Editing a nanobody against an NfeD-like domain

The starting design was a nanobody that could not be placed on its target with any confidence. That target was an NfeD-like C-terminal domain-containing protein, possibly just one domain of it.

Target sequence: MSEQTPVGRTGLVTTTIPVGGMGEVRVAIAGGTSTYGAYGVDRTVPVPTGTRVGVVELFPPRTIVVAPVDLTPRD

Starting nanobody: QVQLQESGGGLVQPGGSLRLSCAASGFTFSSTLMRWYRQAPGEEREFVAFINGGGSITNYADSVKGRFTISRDNGKNTLYLQMNSLKPEDTAVYFCVADPSVDYESWGQGTQVTVSS

Structure prediction before any mutation:
């Protein structure tokens, strides 16, 4: 069974992404949820727990780059 | 070794256009998220735009949305920023930024854009 990519999906920050560092984001994928280590696209601002985000890139195997919904393409 | 070289900056009148380029090497460009930042004198660096490795996901800071377009040519390992309807407030050094690995972001040296009547 092929794995689905998290890129293009939405997720929820479950551990705050600090300035210049990594947090955690939960993404609905593969019929369930998966938690990824996550960096923000703009590493100069934090992304707090509870923020809805879009996944913009994957660093294999399980680290993603995310942007808050206001900064992701949704149109 | 990651190398990023910006070009295309210069002096332009308000309302004018410029196209910035960033030549990239030393990493797999086509799978790497790329960003533009800018910094005016005496100010902090400001996010401008991002584009994912495949080019399918882009977004912009509110201050440039509708005027700037980020794009990439993965065949030439080159990132672009098309800047239209330029304003004096866009005056800054513009930086190409790459995330070739999870723990590093790599910055170019920057190219100066000056918008002045």
């Amino acid at each position: 069974m092929s794995e689905q990519t998290p890129v293009g999906r939405t997720g929820l920050v479950t551990t705050t992404i600090p300035v210049g560092g990594m947090g955690e984001v939960r993404v609905a994928i593969a019929g369930g949820t998966s938690t990824y280590g996550a960096y923000g696209v703009d590493r100069t601002v934090p992304v707090p727990t509870g923020t809805r985000v879009g996944v913009v890139e994957l660093f294999p195997p399980r680290t993603i780059v995310v942007a808050p919904v206001d900064l992701t393409p949704r149109d | 070794q990651v190398q990023l070289q910006e070009s295309g900056g210069g002096l332009v009148q308000p309302g004018g256009s410029l196209r910035l380029s960033c030549a990239a090497s030393g990493f797999t460009f086509s799978s790497t998220l790329m960003r533009w930042y800018r910094q005016a004198p005496g100010e902090e660096r400001e996010f401008v735009a991002f584009i994912n490795g495949g080019g399918s996901i882009t977004n912009y800071a509110d201050s440039v949305k509708g005027r700037f377009t980020i794009s990439r040519d993965n065949g030439k390992n080159t990132l672009y920023l098309q800047m239209n309807s330029l304003k004096p407030e866009d005056t800054a050094v513009y930086f190409c930024v790459a995330d070739p690995s999870v723990d590093y972001e790599s910055w170019g040296q920057g190219t100066q854009v000056t918008v002045s009547s």

All structures, and all verdicts on whether an edit helped binding, were computed rather than measured. Numbering runs sequentially along each chain, not by an antibody scheme. Target residues are labelled as such, and all others belong to the nanobody.

1. With I57R + D99N + Y104F, computed binding stayed about level. R57 in CDR2 lay against target V7 and V56. In CDR3, N99 only grazed target R43 and F59, and F104 found no lasting partner. The starting sequence remained the working design.

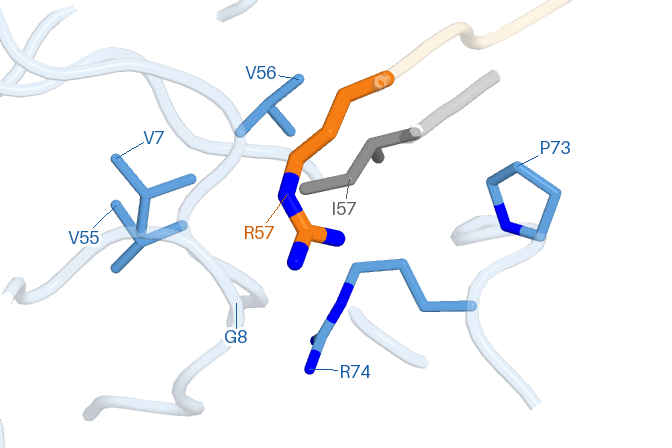
I57R near target V7, V56 and P73, with the old side chain gray, the new one orange and target residues blue. In every panel, a dashed line is a polar contact in that particular model; the discussion ignores those that don't recur across predictions.

2. F50Y + D99F + E105D made the nanobody far more likely to bind, by the model. Y50 in CDR2 settled against target V41, V56 and A67. In CDR3, F99 met target R43, F59 and V65, while D105 formed a salt bridge with that arginine. Aromatic rings suit such largely nonpolar strands, though no single edit could be credited. This became the working design.

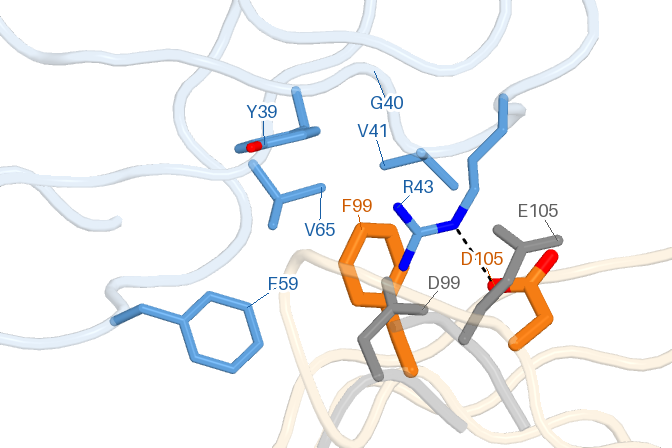
D99F + E105D among target Y39, R43, F59 and V65.

3. R35I + D105E was far inferior by the score and was dropped. R35 in CDR1 had hydrogen-bonded to the backbone of target V41, despite lying near the like charge of target R43. Isoleucine kept only the nonpolar contact. The longer E105 lost the salt bridge, and the backbone hydrogen bonds from S101 and Y104 to target R43 also disappeared. Either edit could have been responsible.

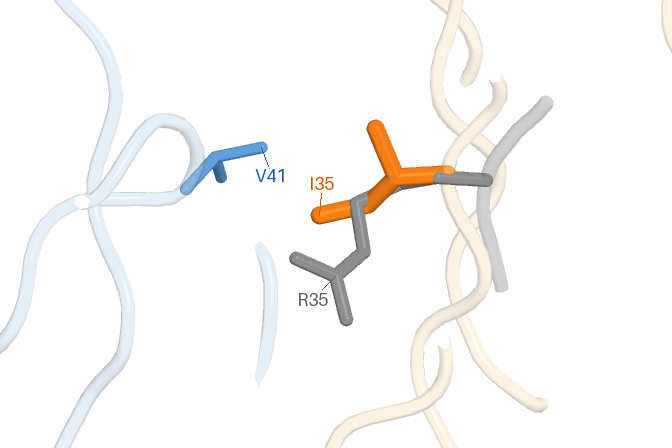
R35I beside target V41.

4. T58S raised computed binding and entered the working design. Neither threonine nor serine at this CDR2 position touched the target consistently. Framework F47 gained a contact with target D42, so removing the methyl group may have helped indirectly.

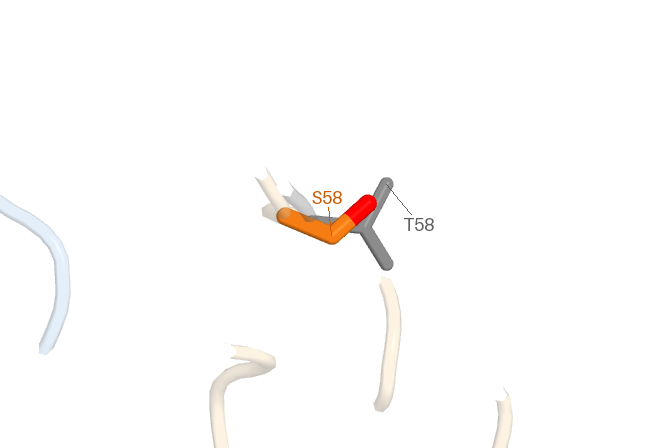
T58S, with no target residue close enough to draw.

5. D103E left the design about as likely to bind, by the model, and was not kept. Both acids merely brushed target R43, so the extra reach of glutamate apparently offered nothing at this CDR3 position.

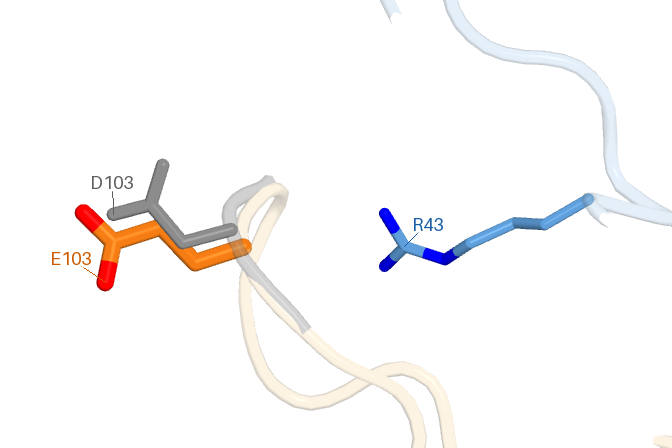
D103E beside target R43.

6. After N52V + F99T + V102E, computed binding fell sharply, and the edits were discarded. The nanobody could no longer be placed reliably. N52 in CDR2 had hydrogen-bonded to the backbone of target V56, which a valine side chain cannot do. F99 and V102 had covered target Y39 and F59, an aromatic patch probably ill suited to a small polar residue and an acid.

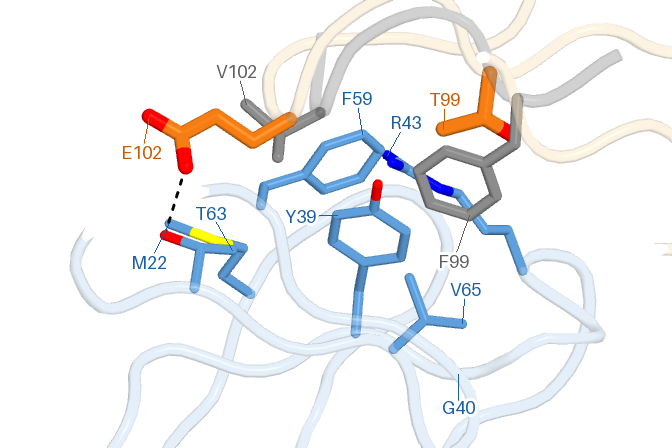
F99T + V102E near target Y39, R43, F59 and V65.

7. Y104D was inferior by the score and was set aside. The backbone of Y104 had hydrogen-bonded to target R43, whereas aspartate hardly reached that residue despite its complementary charge. L33 also lost contact with target V65, and framework K65 lost its salt bridge to target D70.

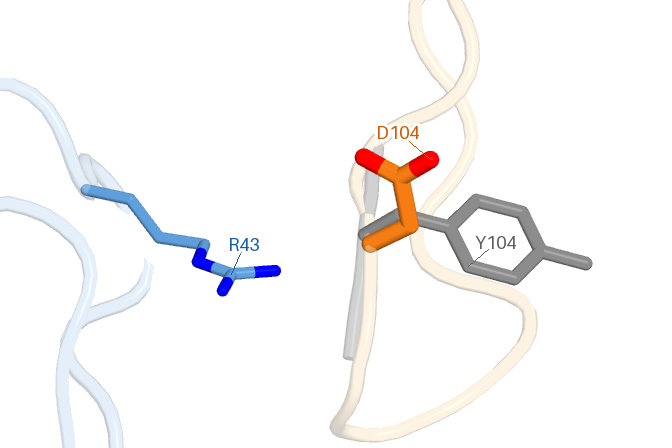
Y104D beside target R43.

8. Y104V made the design much less likely to bind, by the model, so tyrosine stayed. Positions 104 and 101 both lost their backbone hydrogen bonds to target R43, and the K65 salt bridge broke again, although L33 gained contact with target V56. Since both an acid and a small hydrophobe fell short, the ring may have been holding CDR3 in shape.

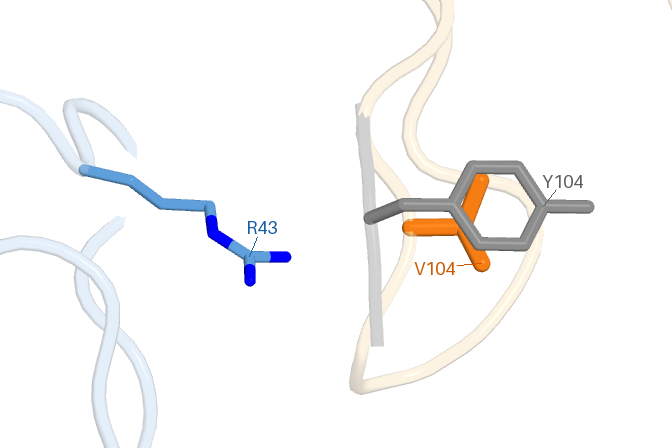
Y104V beside target R43.

9. L33W + N52R was rejected as far inferior by the score. L33 in CDR1 had rested on target V41 and V65, and N52 had bonded to the backbone of target V56. With the replacements, no dependable pose emerged. One or both of these larger side chains may have been too bulky to fit against the strands.

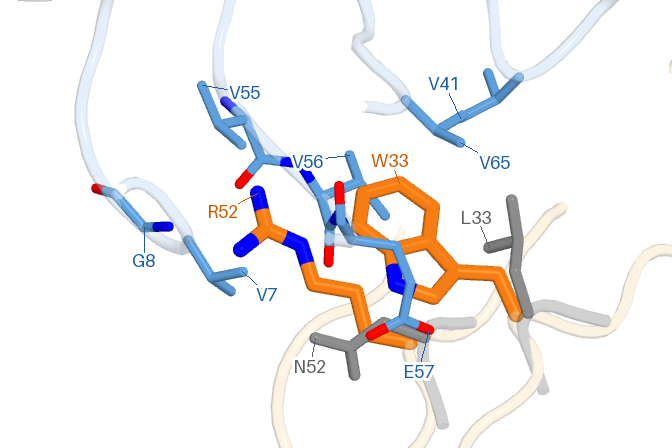
L33W + N52R laid onto the earlier design's pose, near target V41, V56 and V65.

10. Computed binding went down with S31V + F99L + D103P, which was not retained. Position 31 in CDR1 still only skimmed target E57. Of the four target residues that F99 had touched (Y39, R43, F59 and V65), leucine kept just F59. P103 met target Y39, and both P103 and Y37 hydrogen-bonded with target R43. However, S101, V102 and Y104 lost their backbone bonds to that arginine, suggesting an unfavorable rearrangement of the loop.

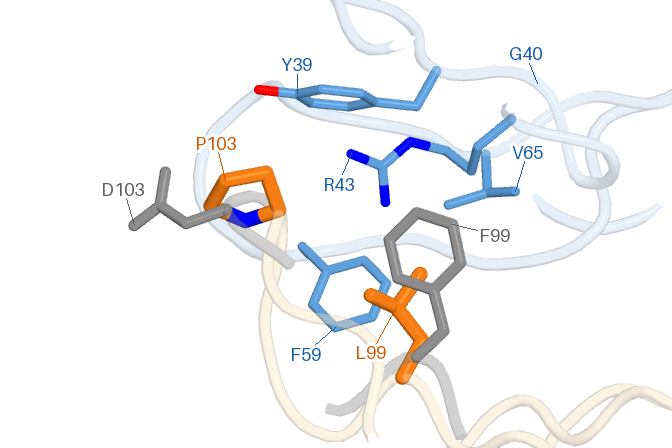
F99L + D103P near target Y39, R43, F59 and V65.

11. G53R + V102Y was much less likely to bind, by the model, and was abandoned. R53 in CDR2 kept glycine's backbone bond to target E57, added a salt bridge there and bonded to the backbone of target L58. Y102 retained valine's contacts and reached target T63, while F47 and N59 met target L71. The K65 salt bridge and the Y104 backbone bond were lost, but the contacts did not clearly explain so large a decline.

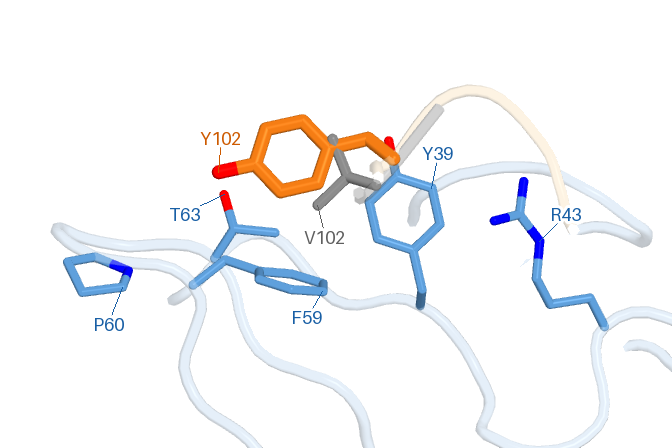
V102Y near target Y39, R43, F59 and T63.

12. Y50F + F99D + D103Y sent computed binding steeply down, leaving the working design unchanged. F50 touched the same target residues as tyrosine had, and Y103 made only glancing contact. D99 traded the ring's broad coverage for a salt bridge with target R43, and the S101 and Y104 backbone bonds vanished. Loss of the ring at 99 was a plausible cause, though it was not isolated.

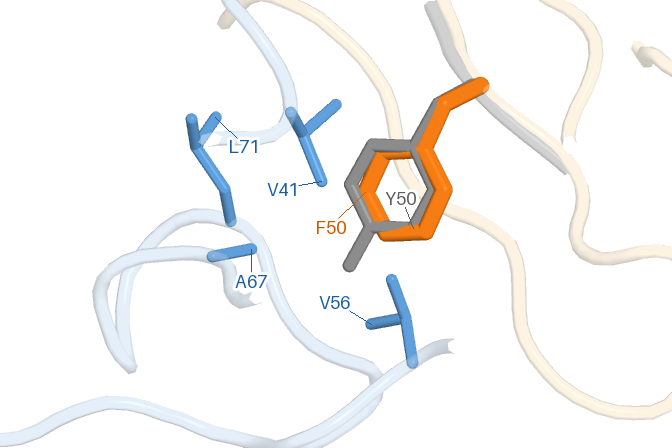
Y50F among target V41, V56, A67 and L71.

13. S31T was roughly equivalent by the score, and serine was retained. Either residue made only marginal contact with target E57, consistent with a position at the edge of the interface.

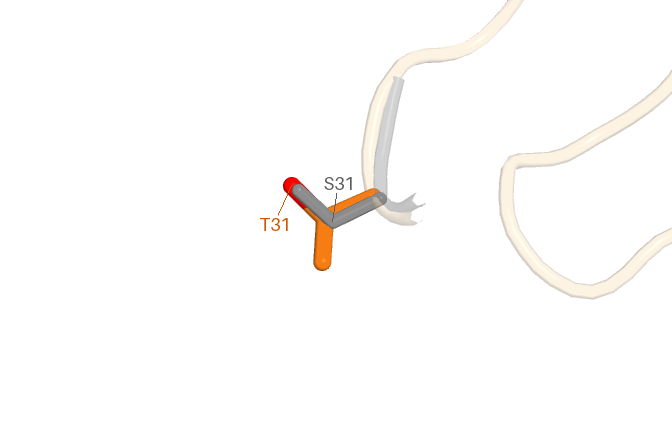
S31T, with no target residue near enough to show.

14. With G53S + P100M, computed binding went up, and the pair joined the working design. S53 preserved the backbone hydrogen bond to target E57 and added another through its hydroxyl, a small donor well matched to a carboxylate. M100 in CDR3, like proline before it, scarcely met target F59. Serine offered the more visible explanation, but replacing proline could also have altered the loop.

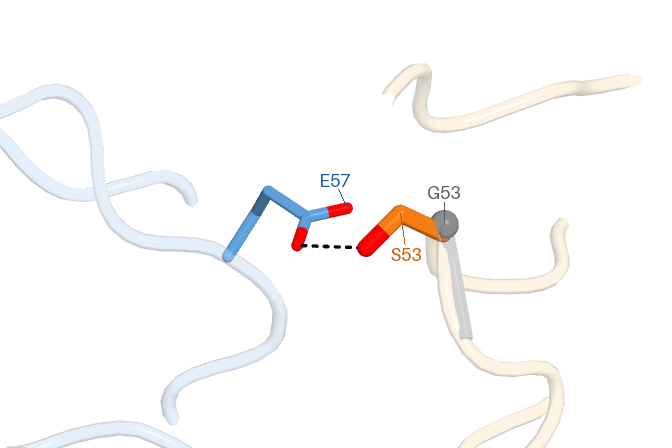
G53S beside target E57.

15. I57L + F99E proved far inferior by the score and was not adopted. L57 kept the contact with target V56 and added target P73. E99 still touched target R43 and F59 and gained a salt bridge to the arginine, but lost target V65. The Y104 backbone bond also went, as did close contacts of Y37 with target D42 and N52 with target V56. As in step 12, an acid at 99 seemed a poor exchange for the ring.

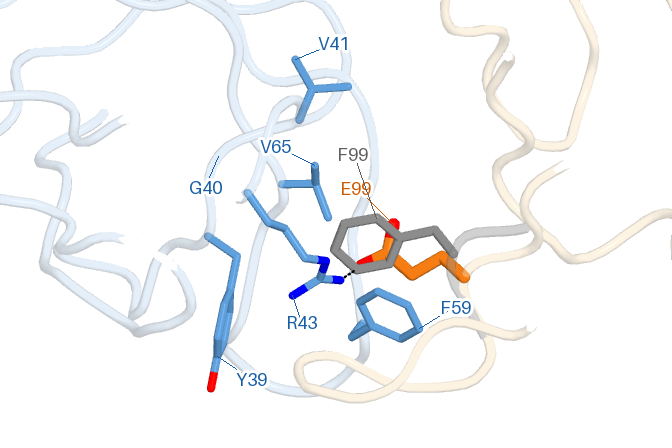
F99E among target Y39, R43, F59 and V65.

16. F99K + V102Q + D105Y left the nanobody far less likely to bind, by the model, and was discarded. Its position on the target became uncertain. The edits removed two hydrophobic side chains from around target F59, along with the acid paired with target R43. Lysine may also have been repelled by that arginine.

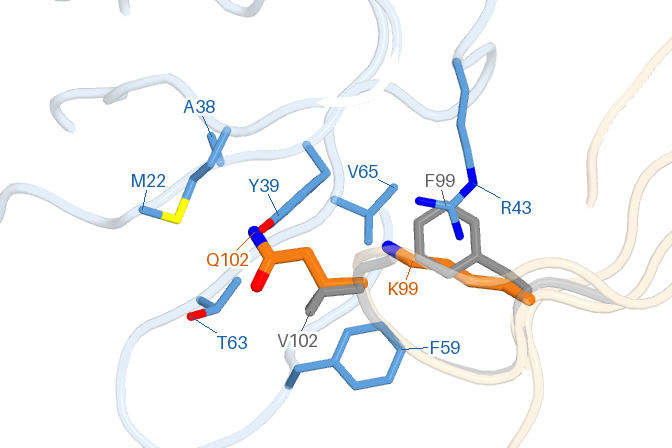
F99K + V102Q laid onto the earlier design's pose, near target Y39, R43, F59 and T63.

The best design was the one from step 14, carrying F50Y + G53S + T58S + D99F + P100M + E105D. It was far superior to the start by the score and had a confidently predicted interface.

Final nanobody: QVQLQESGGGLVQPGGSLRLSCAASGFTFSSTLMRWYRQAPGEEREFVAYINSGGSISNYADSVKGRFTISRDNGKNTLYLQMNSLKPEDTAVYFCVAFMSVDYDSWGQGTQVTVSS

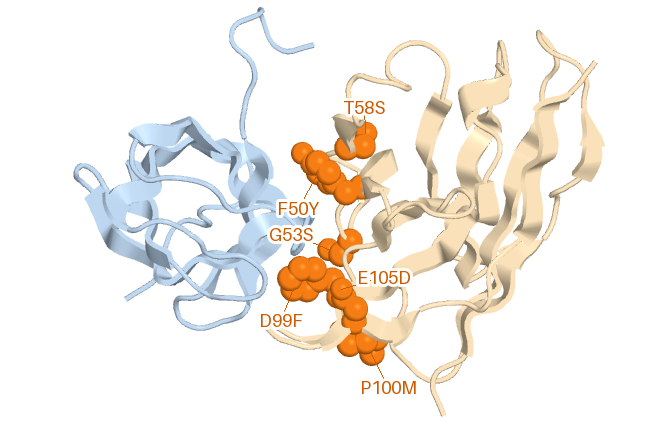
The final complex, with the target pale blue, the nanobody pale orange and side chains that differ from the start shown as orange spheres.

For this target, the predictions favor nonpolar coverage of the strands: an aromatic ring at 99 over target R43, F59 and V65, another at 50 over target V41, V56 and A67, and moderately sized hydrophobes at 33, 57 and 102. They also favor surrounding target R43 with a short acid at 105 and backbone bonds from 101, 102 and 104, with tyrosine at 104 apparently supporting the loop.

Among the polar residues, the favored arrangement has R35 and N52 bonding to the target's backbone, S53 to target E57, Y37 to target D42 and K65 to target D70. Serine is preferred to threonine at 58, while 31 and 103 tolerate conservative edits.

The predictions argue against aspartate or valine at 104. Less firmly, because those edits came in groups, they argue against replacing F99 or adding bulk at 33, 52, 53 and 102. A new salt bridge was no guarantee of better computed binding, and designs that lost the CDR3 backbone bonds to target R43 consistently fared worse.